# Substitutions in a minibinder for Acetobacter RidA

The target is the enamine deaminase RidA from Acetobacter.

Target sequence: MTMVCEQERDGISLRRVRGFDRHADHFPPRMSEQLRLAFSAGRAALAARGASMTDVVRVIYRVKDTEGLPHCAPFLYGAFGERQPISTLLVVPEFERPDVEIEIDLIARLPERTAPL

Starting binder sequence: MLYKVMKIVNELMAFFLELLKDNKKYRKTYKKIKKYHKEIQKLLKRYEKGENPRGEQQKVKKRFIKLLRKHFGAKVKEDDDTAILEIPFHDN

Predicted structure:
């Protein structure tokens, strides 16, 4: 459940973002629910660093299989709307945990706005 | 092996249909994918009845990939256990 965050002057990279439900203490069985939670976690991590989902320029989706993908489409729209970032889909053989269905990376470019002094 | 490929192609087509269903910019693309989706679903049913529609499946898959490349600039790479699809949505 360890997200890796790297921040530089003009960018934030969130790696290994996963949809663990801390209230239920598990990964939800459906890929689409894991994606919803992963987007929620990624959104919070970006907000903590002064960024938003609109700053995301690239997403990498790693999925265990394609069966759940059609159910994920509404959450992609909910996260990014009509302006989808550059998206890479990787179908991977397995994760180190069998209950993980999807894992994402979010790469954001920081806005030109200066932070308050 | 043929079944797995057809299933993956079918599920990717279903994914794009859901992603594009309300997008007027891609209305023609949506209709083509819907046609290919119906074709691959028919091939899956024939496979379940004992047929081996390998050539027909390859034609539908190639048309789908060509359409993704043409309209989205998609890059497709297949490996034994990994498929890569990159879509530069933001340029459109």
């Amino acid at each position: 459940m360890t997200m890796v965050c790297e921040q530089e002057r003009d960018g934030i990279s969130l790696r290994r973002v996963r949809g663990f439900d801390r209230h239920a203490d598990h990964f939800p069985p459906r890929m689409s629910e894991q994606l919803r939670l992963a987007f929620s976690a990624g959104r919070a991590a970006l907000a903590a660093r002064g960024a938003s989902m609109t700053d995301v320029v690239r997403v990498i989706y790693r999925v265990k299989d394609t069966e759940g993908l059609p159910h994920c489409a509404p959450f992609l729209y909910g996260a990014f709307g009509e302006r989808q970032p550059i998206s890479t889909l990787l179908v991977v053989p397995e994760f180190e945990r069998p209950d993980v269905e999807i894992e994402i990376d979010l790469i954001a470019r920081l806005p030109e706005r200066t932070a308050p002094l | 092996m043929l079944y797995k490929v057809m299933k993956i192609v079918n599920e990717l087509m279903a994914f794009f249909l859901e992603l594009l269903k309300d997008n007027k910019k891609y209305r023609k693309t949506y209709k083509k994918i819907k046609k290919y989706h119906k074709e691959i679903q028919k091939l899956l049913k024939r496979y379940e009845k004992g047929e081996n529609p390998r050539g027909e499946q390859q034609k539908v898959k190639k048309r789908f990939i060509k359409l993704l490349r043409k309209h989205f600039g998609a890059k497709v790479k297949e490996d034994d256990d990994t498929a890569i699809l990159e879509i530069p949505f933001h340029d459109n």

Every structure and outcome here comes from computation, and none is a laboratory measurement.

## Isoleucine 87 to glutamine

What does a polar side chain do at this position in the binder's second strand?

Result: The calculation disfavors it relative to the starting design, our first baseline. Ile87 forms a backbone hydrogen bond with target Ser87, whereas the glutamine design cannot be placed reliably. The strand may need a hydrophobic, β-branched residue here.

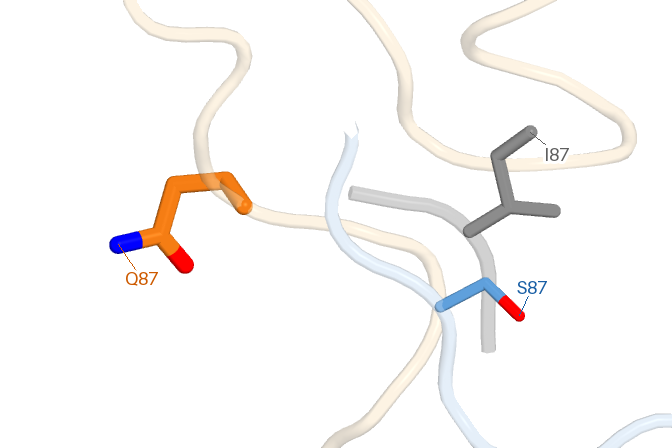
Isoleucine 87 (gray) to glutamine (orange), overlaid on the baseline pose, with target Ser87 in blue. Each close-up shows one of several predicted models, with close polar atoms joined by dashes; a bond that most other predictions lack is treated as absent in the text.

## Leucine 85 to methionine

How does a more flexible hydrophobic residue fare on the same strand?

Result: The calculation has no clear preference. Both residues bond to target Leu89 backbone to backbone, and leucine stays.

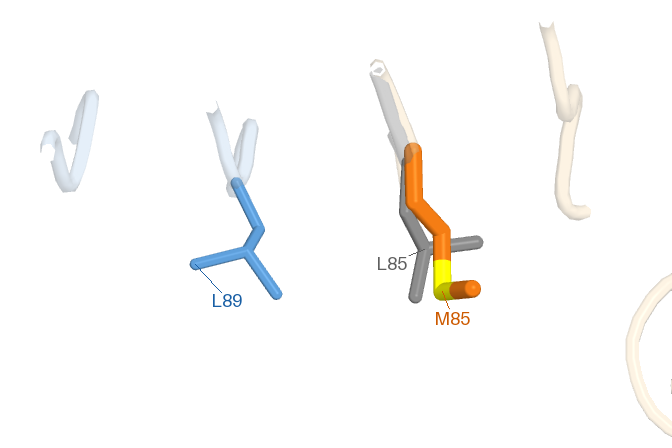
Leucine 85 to methionine, beside target Leu89.

## Leucine 12 to glutamate

What happens when a charge enters the binder's first helix here?

Result: This design is strongly disfavored. Leu12 only grazes target Thr66, Leu69 and Leu89, yet glutamate leaves no dependable docked arrangement. A charge probably sits poorly beside those leucines, or disturbs the binder's own packing.

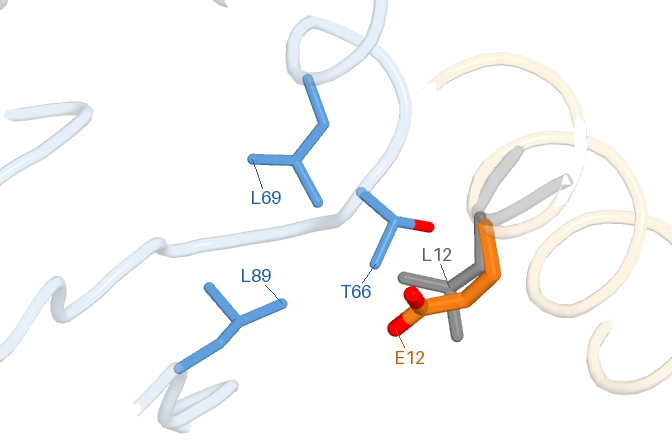
Leucine 12 to glutamate, overlaid on the baseline pose, with target Thr66, Leu69 and Leu89.

## Histidine 90 to asparagine

Does a smaller polar residue matter in the loop after the strand?

Result: The prediction is essentially unchanged. Neither residue makes lasting contact with the target.

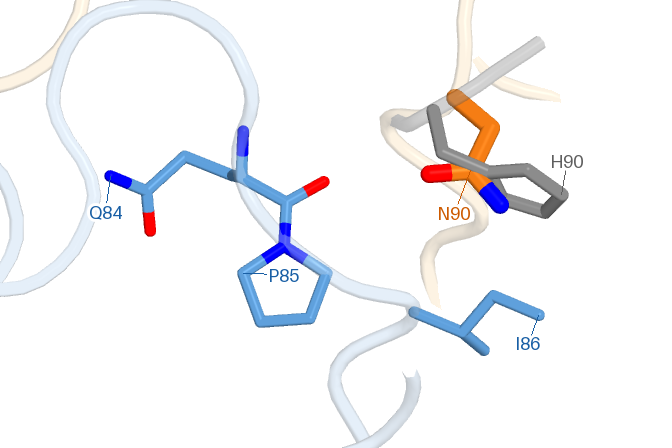
Histidine 90 to asparagine, with target Gln84, Pro85 and Ile86.

## Histidine 90 to leucine

What about a hydrophobic residue in the same place?

Result: Leucine is neither favored nor disfavored. It rests against target Gln84, and binder Glu18 now meets target Ala73, but these contacts bring no evident advantage. Histidine stays.

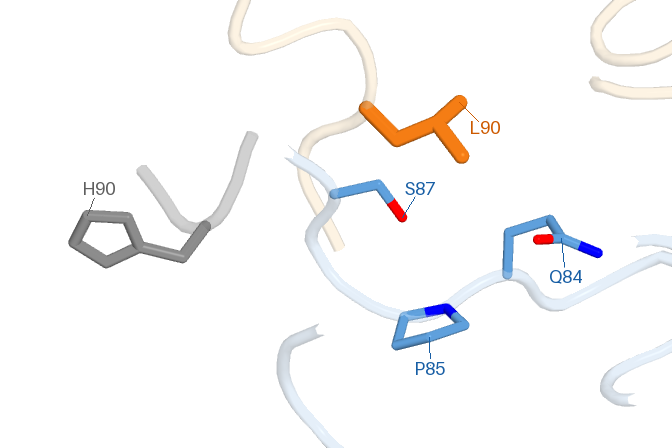
Histidine 90 to leucine, overlaid in the new pose, with target Gln84, Pro85 and Ser87.

## Phenylalanine 89 to tyrosine

What does a hydroxyl on this strand residue's ring change?

Result: The design comes out level with the baseline. Phe89 lies against target Gln84 and Ser87, while tyrosine only brushes target Gln84, Pro85 and Ile86. Keeping an aromatic ring may be enough.

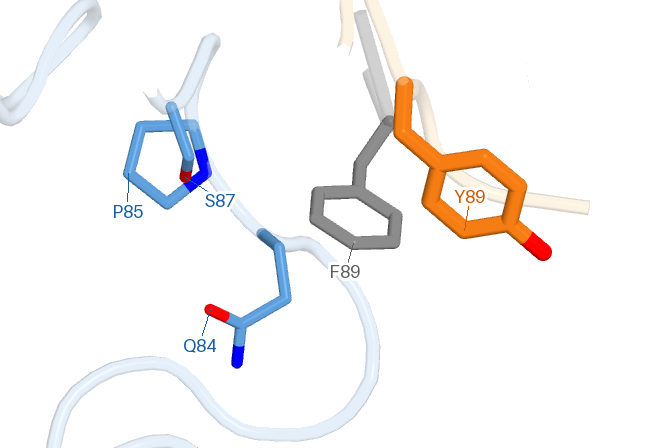
Phenylalanine 89 to tyrosine, with target Gln84, Pro85 and Ser87.

## Aspartate 81 to glutamate

Does the length of this acidic loop residue matter?

Result: The calculation is indifferent. Either side chain sits against target Pro93, so both charge and contact are preserved.

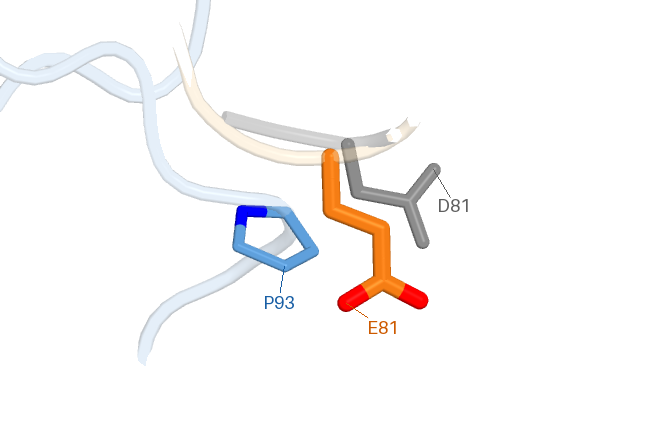
Aspartate 81 to glutamate, beside target Pro93.

## Glutamate 86 to leucine

How does the strand respond to trading a charge for a hydrocarbon?

Result: Neither version is clearly favored. Glu86 forms a salt bridge with target Arg58 and leans on target Ile86. Leucine only skims these and target Ser87 and Thr88, and binder Phe89 loses contact with target Ser87. The salt bridge apparently adds little. The starting design remains the baseline.

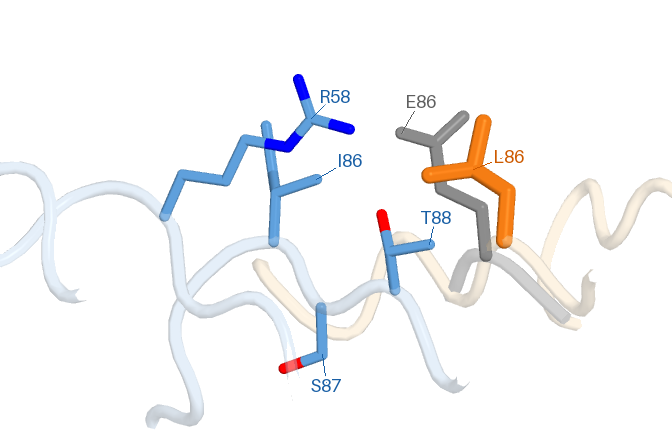
Glutamate 86 to leucine, with target Arg58, Ile86, Ser87 and Thr88.

## Aspartate 91 to isoleucine

What follows from a similar trade near the binder's C-terminus?

Result: The calculation strongly favors it, and this becomes the baseline. Asp91 has no stable partner on the target, whereas isoleucine settles against Tyr77 on a target helix, a plausible match of hydrocarbon and aromatic ring.

The binder also shifts, moving its strand pairing along by two residues. Binder Leu85 now bonds to the backbone of target Val91, Ile87 to target Leu89, and Phe89 to target Ser87. Binder Glu86 gives up its salt bridge and replaces binder Ile84 against target Leu90, while binder Glu11 nears the like-charged target Asp65. The gain may owe as much to this rearrangement as to the new side chain's contact.

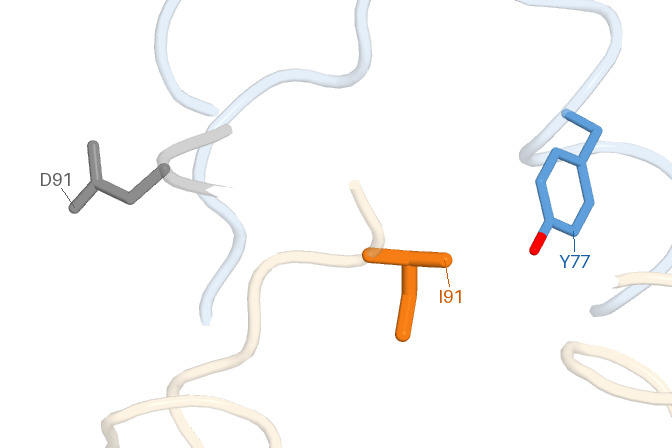
Aspartate 91 to isoleucine, overlaid in the new pose, with target Tyr77.

## Isoleucine 87 to glutamine, with Ile91 present

How does glutamine fare in the shifted strand?

Result: It is heavily disfavored. Ile87 engages target Leu89 through both backbone and side chain, while glutamine makes only glancing contact with target Ser87. Binder Leu85 also loses its bond to target Val91, and binder Glu86 its contact with target Thr88. Isoleucine seems to help hold the whole strand in place.

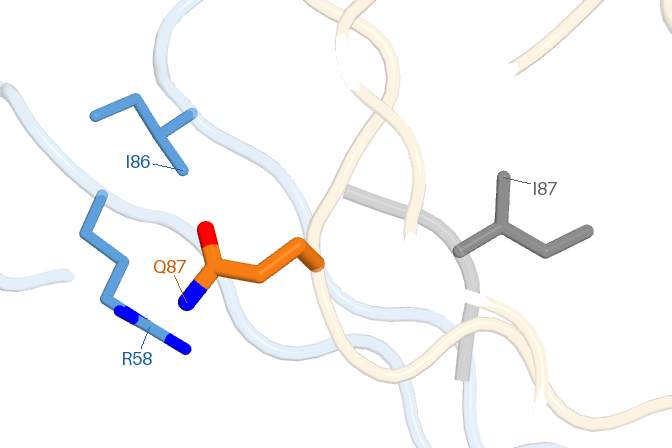
Isoleucine 87 to glutamine, overlaid in the new pose, with target Arg58 and Ile86.

## Glutamate 86 to aspartate

What if this side chain keeps its charge but shortens?

Result: The calculation disfavors the substitution. Glutamate spans target Thr88 and Leu90, but aspartate reaches only the latter. Binder Leu19 loses touch with target Tyr77, though binder Leu12 gains target Thr66. Since leucine is tolerated in the earlier pose, reach or strand propensity may matter more than charge.

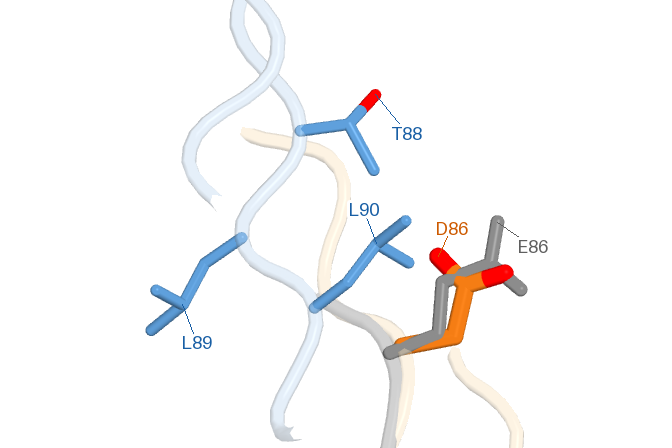
Glutamate 86 to aspartate, with target Thr88, Leu89 and Leu90.

## Phenylalanine 89 to glycine

What happens with no side chain at this position?

Result: Glycine is disfavored by a wide margin. Phe89 contacts target Leu76 and Ser87 and bonds to the latter's backbone, while glycine hardly reaches target Gln84, Pro85 and Ile86. The binder shifts, and its Ala83 replaces Leu85 opposite target Val91, as in the starting design. Lost bulk and a looser backbone could both contribute.

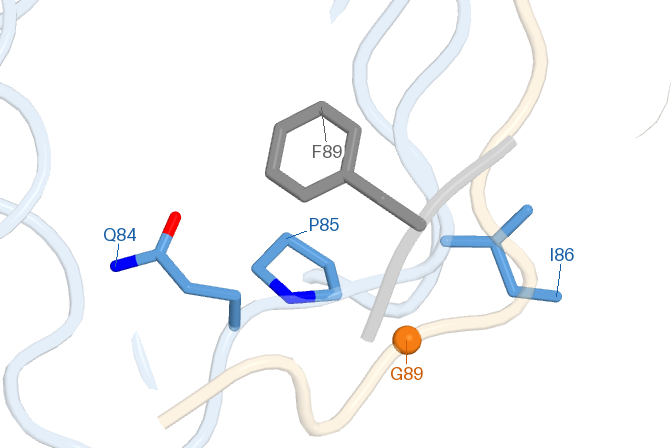
Phenylalanine 89 to glycine, overlaid in the new pose, with target Gln84, Pro85 and Ile86.

## Proline 88 to threonine

How does a small hydroxyl-bearing residue compare with proline within the strand?

Result: Threonine is favored and joins Ile91 in the baseline. Proline lightly touches target Ser87 and Thr88, whereas threonine hydrogen-bonds to target Thr88. Binder Ile91 gains a backbone bond and packing with target Gln84, and binder Leu12 meets target Thr66, although binder Phe15 leaves target Pro70 and Leu19 loses a hydrogen bond to target Tyr77. Threonine also suits strands better than proline, which may contribute.

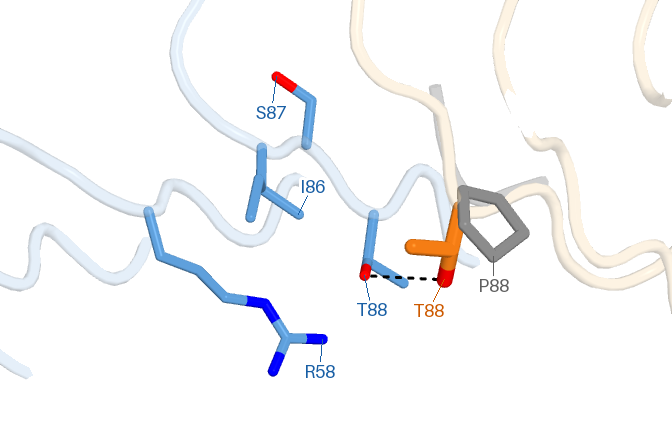
Proline 88 to threonine, with target Arg58, Ile86, Ser87 and Thr88.

## Phenylalanine 89 to tryptophan

What does a larger aromatic residue do here?

Result: The calculation rates the two about equally. Tryptophan keeps the bond and packing with target Ser87 and extends to target Thr88 and Leu89. With tyrosine also tolerated earlier, the particular ring seems unimportant. Phenylalanine stays.

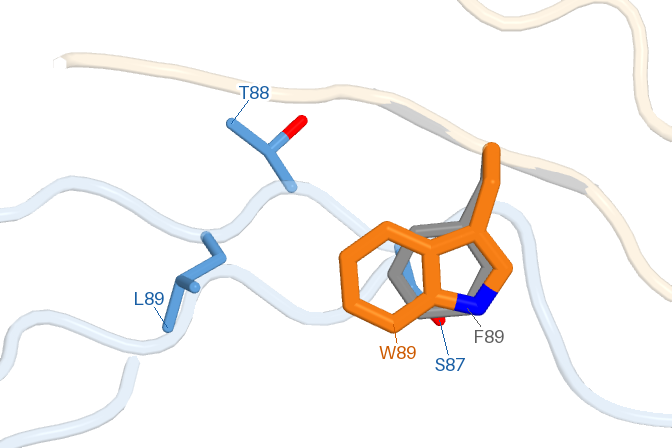
Phenylalanine 89 to tryptophan, with target Ser87, Thr88 and Leu89.

## Histidine 90 to leucine, with Thr88 and Ile91 present

How does this loop substitution behave on the current baseline?

Result: Again there is no clear change. His90 now rests on target Ile86, and leucine adds target Pro85, while binder Phe15 and Phe89 both reach target Leu89. The extra contacts do not translate into a better prediction.

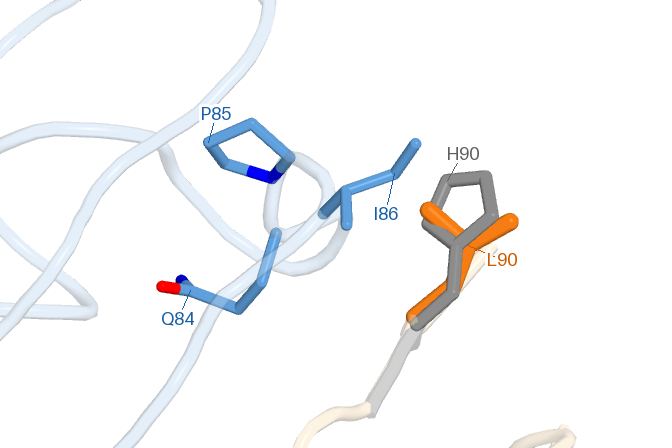
Histidine 90 to leucine, with target Gln84, Pro85 and Ile86.

## Threonine 88 to tyrosine

What if the hydroxyl sits at the end of an aromatic ring?

Result: Tyrosine is disfavored by the calculation. It lies against target Ile86 but forfeits the hydrogen bond to target Thr88, probably because its hydroxyl is too far from the backbone.

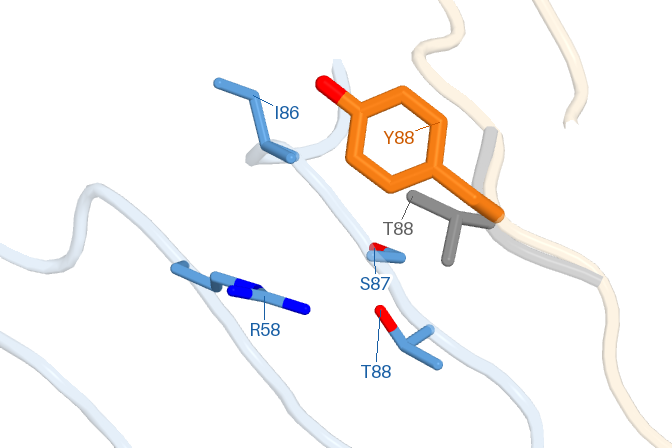
Threonine 88 to tyrosine, with target Arg58, Ile86, Ser87 and Thr88.

## Isoleucine 87 to tyrosine

How does an aromatic residue compare with the branched one here?

Result: The calculation disfavors this design. The backbone bond to target Leu89 survives, but binder Leu12 loses contact with target Thr66. That explains little by itself, though the glutamine designs also suggest a need for a compact hydrophobic residue.

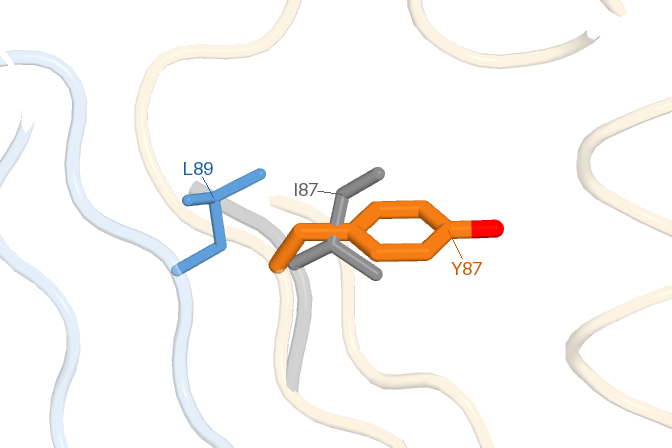
Isoleucine 87 to tyrosine, beside target Leu89.

## Leucine 85 to tyrosine

What does the same ring do two positions earlier?

Result: It makes no appreciable difference, so leucine stays. The backbone bond to target Val91 persists. As with methionine, the main chain appears to do the work.

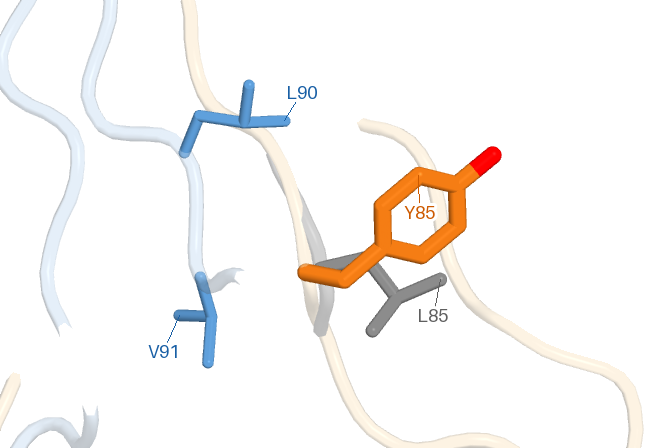
Leucine 85 to tyrosine, with target Leu90 and Val91.

## The best design: proline 88 to threonine and aspartate 91 to isoleucine

The best design carries these two substitutions. It is strongly favored over the start, and its interface is predicted with confidence.

Final binder sequence: MLYKVMKIVNELMAFFLELLKDNKKYRKTYKKIKKYHKEIQKLLKRYEKGENPRGEQQKVKKRFIKLLRKHFGAKVKEDDDTAILEITFHIN

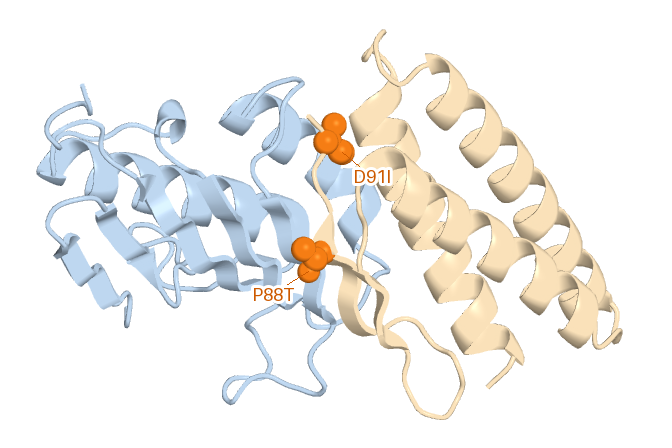
The final complex, with the target pale blue, the binder pale orange, and binder Thr88 and Ile91 as orange spheres.

## What this target wants from a binder

The predictions favor a binder strand paired along the target's strand. Binder residues 85, 87 and 89 bond to the backbones of target Val91, Leu89 and Ser87, respectively, and binder residue 91 extends the pairing to target Gln84.

Along that stretch of the binder, they favor isoleucine at 87 and 91, threonine at 88 to hydrogen-bond with target Thr88, and an aromatic residue at 89. Position 86 appears to need enough reach to span target Thr88 and Leu90. Binder positions 81, 85 and 90 tolerate the substitutions tried.

The binder's first helix supplies the other half of the modelled interface. Its Glu11 hydrogen-bonds to target Thr66 and Glu67, and its Leu12 rests on that threonine. Its nonpolar Ala14, Phe15 and Leu19 cover target Leu69, Pro70, Ala73 and Leu76. Of these binder positions, only 12 is tested.

The predictions argue against glutamate at binder position 12, aspartate at 86 or 91, glutamine or tyrosine at 87, proline or tyrosine at 88, and glycine at 89. Overall, they appear to reward side chains that support the strand pairing more than those that simply add contacts.